Nanobody design against the PH domain of human pleckstrin homology domain-containing family N member 1

The nanobody covers a set of strands and a neighboring hydrophobic loop on the PH domain of human pleckstrin homology domain-containing family N member 1. The structures and binding effects described here all come from prediction, not from measurement.

Target sequence: AVCASRVKLQHLPAQEQWDRLLVLYPTSLAIFSEELDGLCFKGELPLRAVHINLEEKEKQIRSFLIEGPLINTIRVVCASYEDYGHWLLCLRAVTHRE

Starting binder sequence: EVQLVESGGGLVQPGGSLTLSCAASGFTVSIHPMAWYRQAPGKKRELVAGIKSDGSTNYADSVKGRFTISRDNAKNSVYLQMNSLRAEDTAVYYCAAGNNFSSDDLDYTFYWGQGTLVTVSS

Predicted complex (target, then binder):
């Protein structure tokens, strides 16, 4: 894995946030929930089918957006600015910033 | 089980028209993002058109003004109207469905149909 951390996911426009483990691979983002008996795989987003939006307003809440034709926008909220900075570096390294 | 079944592909002359259909079962198209992708031989699969649950649409620059995506919620189907077809539109066309945001059982998996071939040749 290139990067992984615990995040909160918000499926816009809903207000509810979901605790998830988000894992970055070179070609995809894998999403897990942490259960009493281990990790539960919730799905995988191919990086070719989504793009990362780093709007300035999102930076102030340690977040970035995952957008694409096959998803409703997902807001990823990092637990700390340290995690956020690491995610931005990792995401820029695996995407072409198109 | 989620299934997406494309139909309507075929051979057509340049300048002609085709309508592709995607019939969905195992989920509801009105509440999921839906899209058409295509893949020509030796090329990467590329977005053609998408339609979100709120009805908003997005098109690749190469097809704007010629292709129209639409949805029929009563028939649980998505369509791609292709007009003014060109040789470069020749490809296998795939219907795709995105995230289901139902409650505690959130599923981030994308679903794909098997594809329908469109050949534009004189």
């Amino acid at each position: 894995a290139v990067c992984a951390s615990r995040v909160k996911l918000q499926h816009l426009p809903a207000q509810e946030q979901w605790d998830r483990l988000l894992v970055l691979y070179p070609t995809s983002l894998a999403i897990f929930s942490e259960e009493l008996d281990g990790l539960c795989f919730k799905g995988e987003l191919p990086l070719r089918a989504v793009h990362i939006n780093l709007e300035e307003k999102e930076k102030q809440i340690r977040s970035f957006l995952i957008e694409g034709p096959l998803i409703n926008t997902i807001r990823v909220v990092c637990a700390s600015y340290e995690d956020y900075g690491h995610w931005l570096l990792c995401l820029r390294a695996v995407t072409h910033r198109e | 089980e989620v299934q997406l079944v494309e139909s309507g592909g075929g051979l057509v002359q340049p300048g002609g028209s085709l309508t592709l259909s995607c019939a969905a079962s195992g989920f509801t198209v009105s509440i999921h993002p839906m899209a058409w992708y295509r893949q020509a031989p030796g090329k990467k699969r590329e977005l053609v058109a998408g339609i979100k649950s709120d009805g908003s649409t997005n098109y690749a620059d190469s097809v704007k003004g010629r292709f129209t995506i639409s949805r029929d919620n009563a028939k649980n189907s998505v369509y791609l109207q292709m007009n003014s077809l060109r040789a470069e539109d020749t490809a296998v066309y795939y219907c795709a469905a995105g995230n289901n945001f139902s409650s505690d059982d959130l599923d981030y998996t994308f679903y794909w149909g098997q594809g329908t071939l469109v050949t534009v040749s004189s």

Numbering runs sequentially along each chain and follows no antibody scheme. At the start, binder P33, A35, Y37, A96, F110 and W112 surround L70 in the target loop, while binder F101, L106 and Y108 of CDR3 reach over the strands. Each candidate is made from, and compared with, the running best, initially the starting design.

The first candidate combines the binder swaps P33D and Y108T and is predicted to be severely damaging. P33 in CDR1 normally rests against target L70 and I71, while Y108 hydrogen-bonds to target H11 and lies among I31, L45 and I74 on the strands. The candidate cannot be placed reliably on the target. A charge beside a hydrophobic loop and the loss of an aromatic ring are both plausible causes.

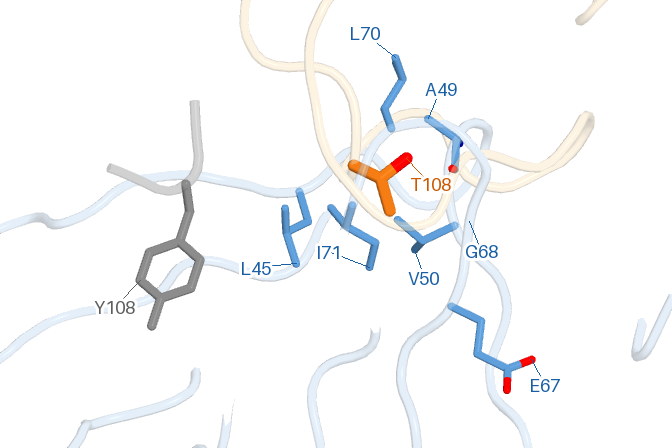
Y108T laid onto the earlier pose, with the old side chain gray, the new one orange and target residues, including L45, L70 and I71, blue. Here and below, any dashes link polar atoms that lie close in one sampled model; the text follows the consensus of the predictions, so the two can differ.

M34V with G98S is predicted to be damaging. In the running best, both binder residues only graze target L70, and M34 also brushes target P69. No dependable arrangement emerges after the swaps, and such light contacts do not explain the loss.

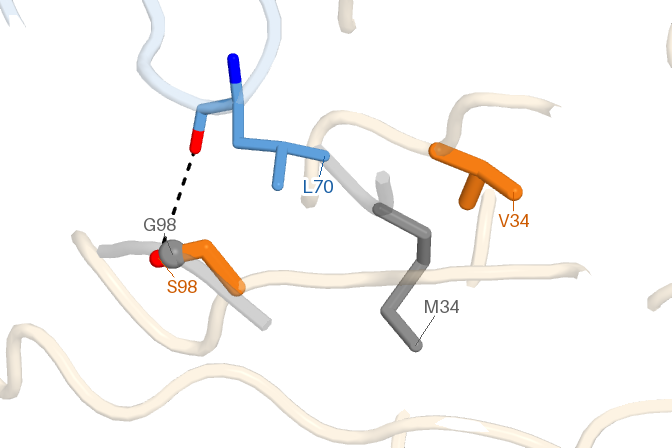
G98S and M34V beside target L70.

Making L106W and F110Y together in CDR3 is also predicted to be damaging. L106 lies against target H11 and W18, and F110 covers a nonpolar patch of target L45, P46, A49, L70 and I71. The new contacts are uncertain. The bulky indole or the added hydroxyl may fit poorly, but the pair does not separate them.

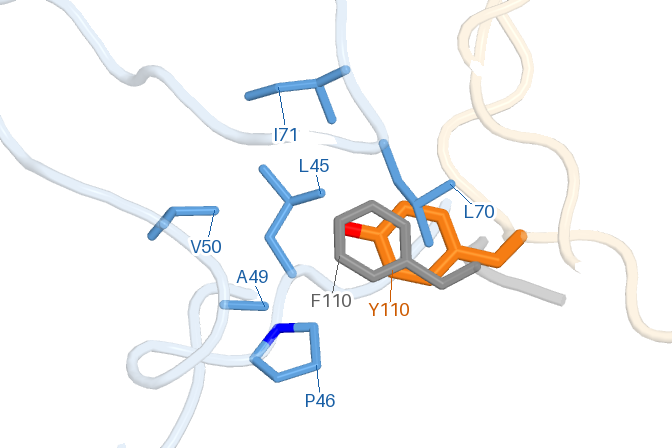
F110Y with target L45, P46, A49, L70 and I71.

A96F, at the base of CDR3, is predicted to be damaging. The alanine's methyl group meets target L70, and the phenylalanine version has no trustworthy placement. A ring here probably takes up room that the target leucine needs.

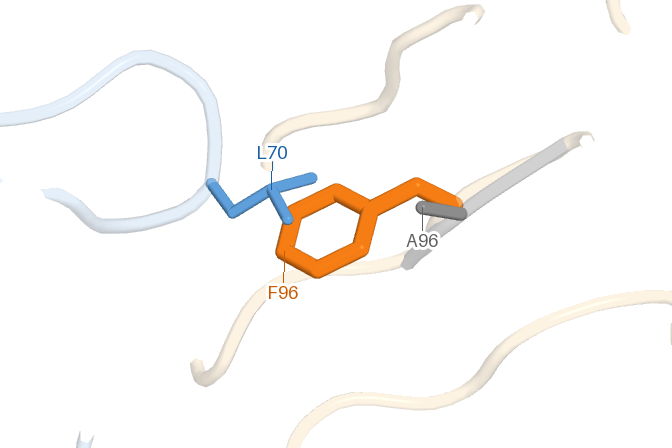
A96F laid onto the earlier pose, next to target L70.

A candidate carrying A35G and S103Y is predicted to be damaging. A35 in CDR1 contacts target L70, whereas S103 in CDR3 only skims target W18. Glycine removes a methyl group and loosens the backbone, and tyrosine adds considerable bulk. Without a reliable model of the new complex, either could be responsible.

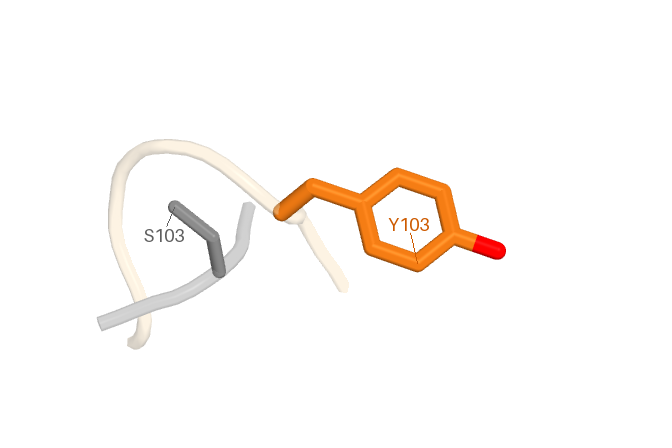
S103Y, with no target residue close enough to be drawn.

On its own, F110M is predicted to be damaging. Where methionine would sit is unclear. In the starting arrangement the phenylalanine bridges target L45, P46 and A49 to the loop's L70 and I71, and a flexible chain may substitute poorly as long as this position covers so broad a patch.

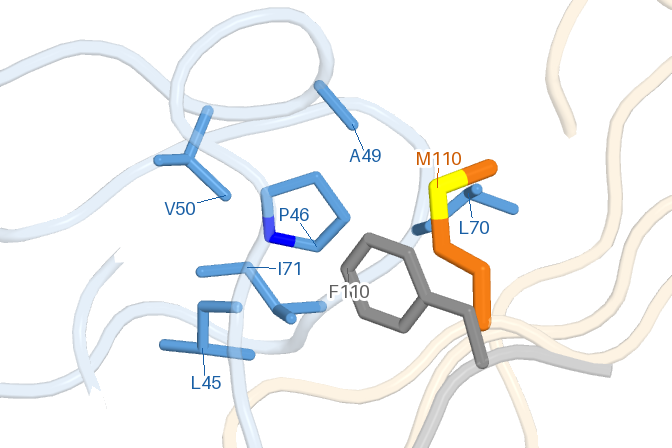
F110M laid onto the earlier pose, with target L45, P46, A49, L70 and I71.

The CDR3 swap A97I is predicted to be damaging. A97 makes only marginal contact with target L70, and the candidate finds no convincing position, so contacts say little. Isoleucine branches right next to the backbone, which might disturb the base of the binder loop.

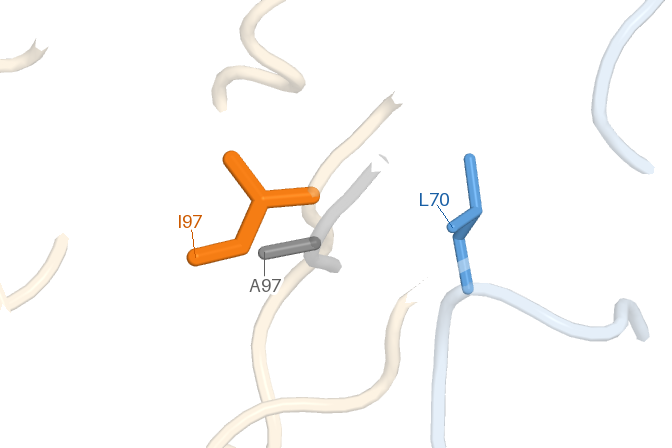
A97I near target L70.

K52N paired with Y108I is predicted to be severely damaging. K52 in CDR2 hydrogen-bonds to the backbone of target G68 and I71, which a shorter asparagine may not reach. Isoleucine at 108 lacks the ring and hydroxyl that tyrosine presents to the strands. The resulting complex is too uncertain to show which contacts survive.

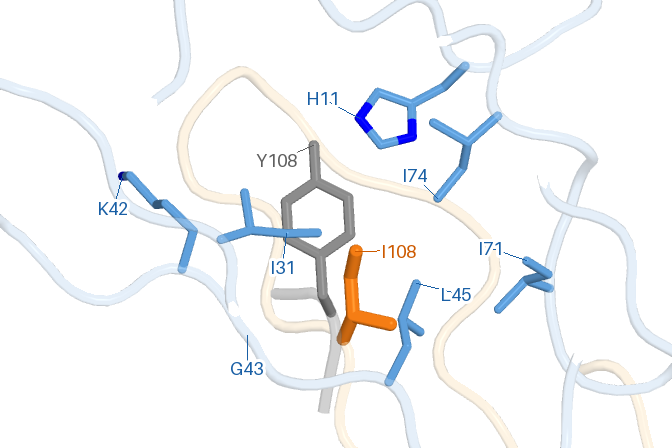
Y108I among target H11, I31, K42, L45 and I74.

Y108I alone is likewise predicted to be severely damaging, so a large loss does not require K52N. The tyrosine lies against target I31, K42, G43, L45 and I74, pairs its backbone with that of K42 and hydrogen-bonds to H11. The isoleucine version cannot be positioned with confidence. This site appears to suit a long, flat side chain with a polar tip.

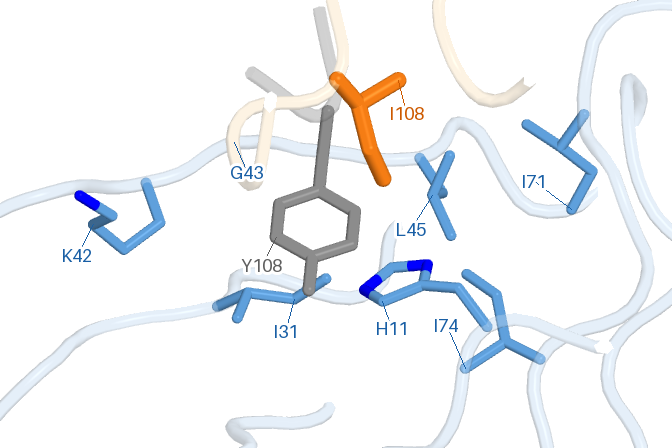
The single swap Y108I, with target H11, I31, G43, L45 and I74.

The CDR3 combination S103P, L106Y and D107L is predicted to be advantageous, and all three swaps enter the running best. Where L106 met target H11 and W18, Y106 takes over much of the site formerly held by binder Y108. It contacts target L9, H11, I31, K42, G43 and I74, hydrogen-bonds to H11, and pairs with the backbone of K42 and E44, much as an added strand would. P103 settles against target H11 and W18 and bonds through its backbone to R20. L107 rests on target G43, whereas the aspartate only brushed K42.

The changes spread to neighbors. Binder D104 gains salt bridges with target R20 and K42, and binder F101 trades target H11 for L45. Binder Y108 gives up its bond to H11, and binder A35 loses contact with target L70. CDR3 seems to have shifted along the strands, perhaps steadied by the proline, but no single swap can take the credit.

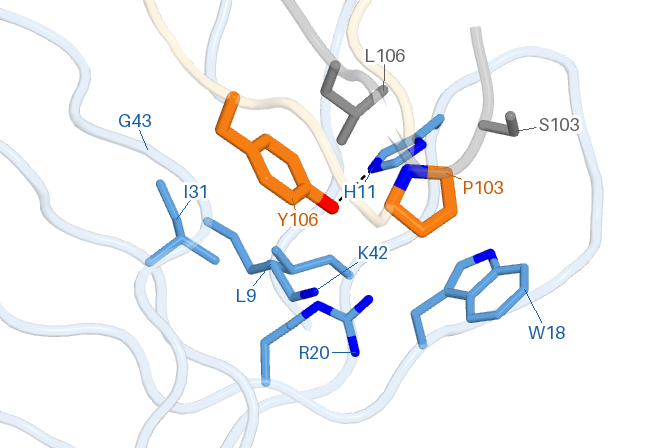
L106Y and S103P, with the old binder laid onto the new pose, near target L9, H11, W18, R20 and K42.

P33V is predicted to be tolerated, leaving things about level, and is not carried forward. Valine keeps the proline's contacts with target L70 and I71 and adds N72, while binder A96 loses touch with L70. Another compact nonpolar residue seems able to do much the same job.

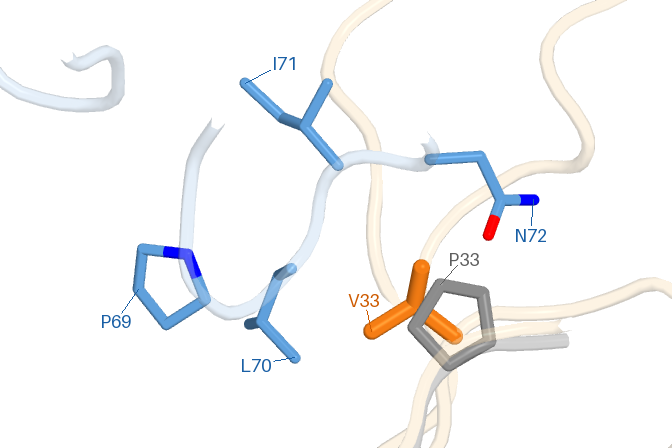
P33V with target P69, L70, I71 and N72.

Making the swap N100K in CDR3 is predicted to be damaging. The asparagine hydrogen-bonds to target N72, which lysine hardly contacts. The backbone bond between binder N99 and target L70 also disappears, as does the salt bridge from binder D104 to target R20, suggesting a disturbance that travels along CDR3.

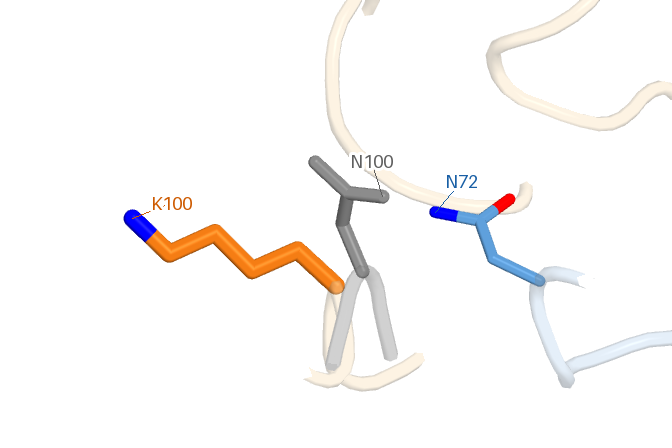
N100K beside target N72.

The binder swaps I31D and A97L together are predicted to be strongly advantageous, and both join the running best. Position 31 in CDR1 has no steady contact with the target before or after, and L97 only grazes target L70, as alanine did. The visible gain is a further hydrogen bond from binder N99 to the backbone of L70. Direct contacts at the swapped positions do not explain so large an effect. Leucine, which branches farther from the backbone than the isoleucine tried earlier, may support CDR3 better, but the surrounding sequence has changed and I31D could matter as much.

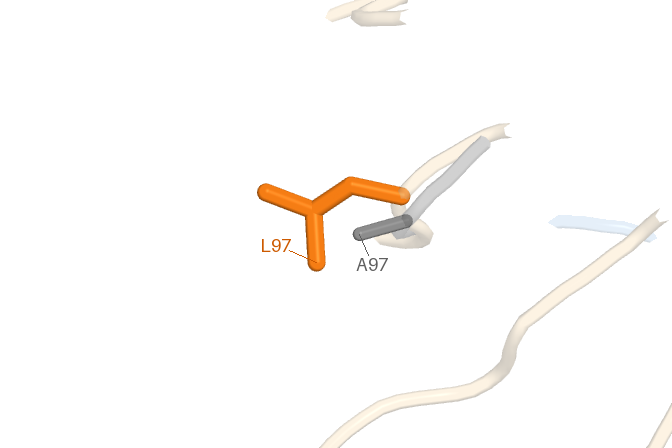
A97L, with no target residue near enough to be drawn.

S53T in CDR2 is predicted to be advantageous and becomes part of the running best. Serine already hydrogen-bonds to target N72. Threonine keeps that bond, adds one through its backbone and fits closely against the asparagine. Its extra methyl group probably fills a little space and steadies the hydroxyl.

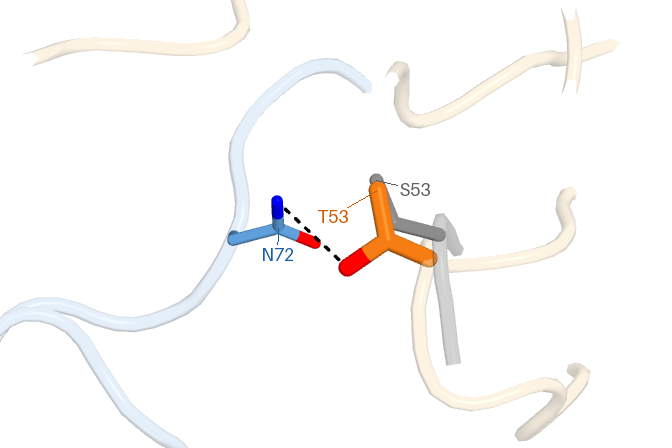
S53T next to target N72.

A96L is predicted to be severely damaging. Leucine still contacts target L70, as alanine does, but binder N99 loses its recently gained bond to the L70 backbone. Taken with A96F, this suggests that extra bulk at 96 keeps the target loop from seating properly, even when that bulk is hydrophobic.

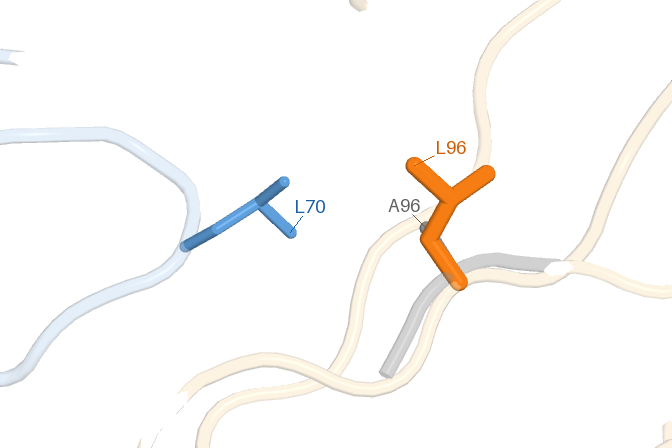
A96L next to target L70.

Combining P33L with P103E is predicted to be severely damaging. In the running best, P33 touches target L70, I71 and N72, while P103 lies against target W18 and bonds through its backbone to R20. The candidate yields no credible complex. Leucine may be too large where valine fits, or glutamate may sacrifice proline's rigidity and nonpolar surface, despite the positive charge nearby.

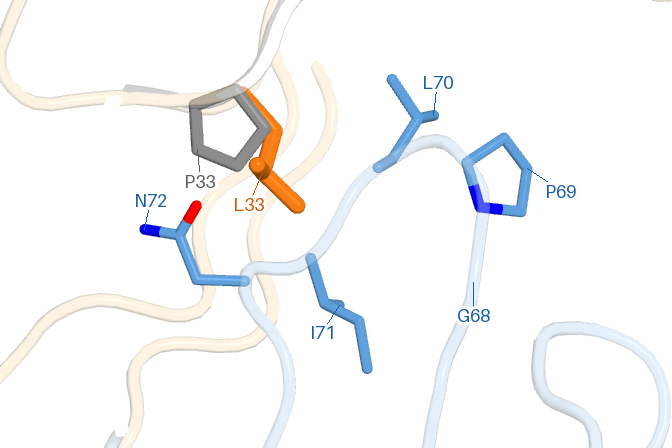
P33L laid onto the earlier pose, with target G68, P69, L70, I71 and N72.

The candidate with N99G, D104E and Y108I is predicted to be severely damaging. G99 retains the backbone pairing with target L70 but has no side chain to bond with it. E104 keeps the salt bridge to target K42 and loses the one to R20, so equal charge does not ensure equal contacts. Y108, by now lying against target P46, A49 and I71, gives way to an isoleucine touching L45 and I71. Backbone bonds from binder T53 to target N72 and from binder Y106 to target E44 also vanish. The loss cannot be assigned to one swap.

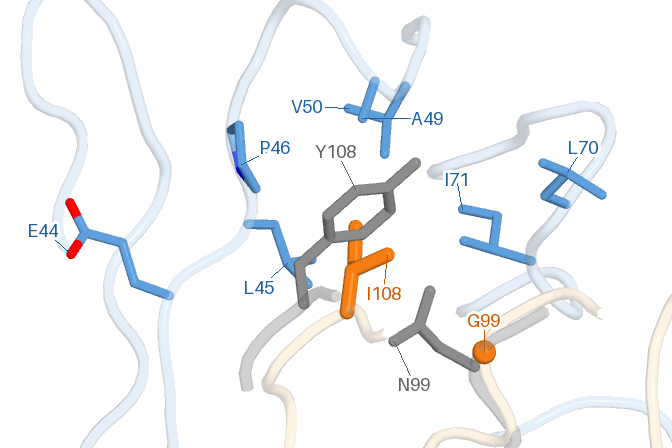
Y108I and N99G with target E44, L45, P46, A49, L70 and I71.

F110L is predicted to be tolerated, with no appreciable change, and the running best keeps its phenylalanine. At this stage F110 contacts only target L70, which leucine merely skims. Binder P103 gains contact with target H11, while binder P33 loses target N72. The contrast with F110M may reflect the smaller role of this position since CDR3 rearranged, though the replacement differs too.

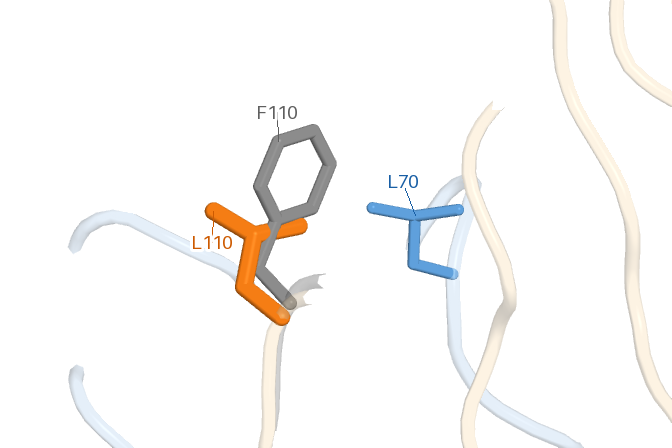
F110L beside target L70.

The overall best design carries I31D, S53T, A97L, S103P, L106Y and D107L. Relative to the start, this set is predicted to be strongly advantageous, and its interface is modelled with confidence.

Final binder sequence: EVQLVESGGGLVQPGGSLTLSCAASGFTVSDHPMAWYRQAPGKKRELVAGIKTDGSTNYADSVKGRFTISRDNAKNSVYLQMNSLRAEDTAVYYCALGNNFSPDDYLYTFYWGQGTLVTVSS

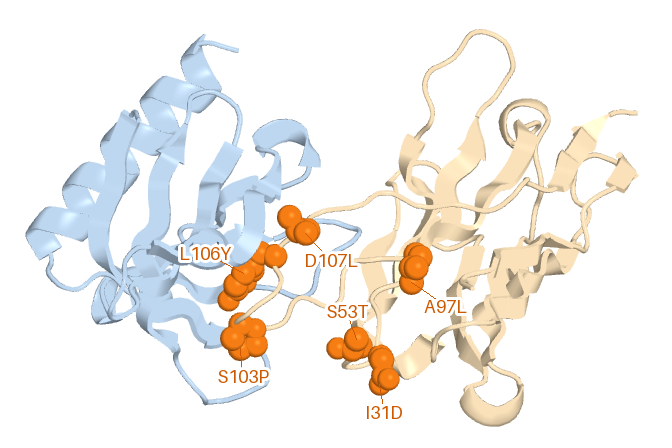
The whole final complex, with the target pale blue, the binder pale orange and the side chains that differ from the start as orange spheres.

The predictions favor a binder that holds both the target loop and the adjoining strands. Around target P69, L70 and I71, they favor a nonpolar cradle of binder P33, Y37, L47, A96 and F110, with a very small side chain at 96. Valine is acceptable at 33, as is leucine at 110 in the final arrangement. Polar side chains secure the rim: binder K52 and N99 bond to the loop's backbone, while threonine at 53 and asparagine at 100 are preferred beside target N72. Binder D31 and L97 are favored as a pair, for reasons that remain unclear.

On the strands, the predictions favor a tyrosine that hydrogen-bonds to target H11 and covers I31 and I74, supplied by binder Y106 in the best design. Binder F101, P103, L107 and Y108 add nonpolar contact around it, and D104 pairs with target R20 and K42. The clearest things to avoid are bulk at 96, lysine at 100 and removal of the tyrosine facing H11. Aspartate or leucine at 33, asparagine at 52, glycine at 99 and glutamate at 103 or 104 also warrant caution, although each appears only alongside other swaps.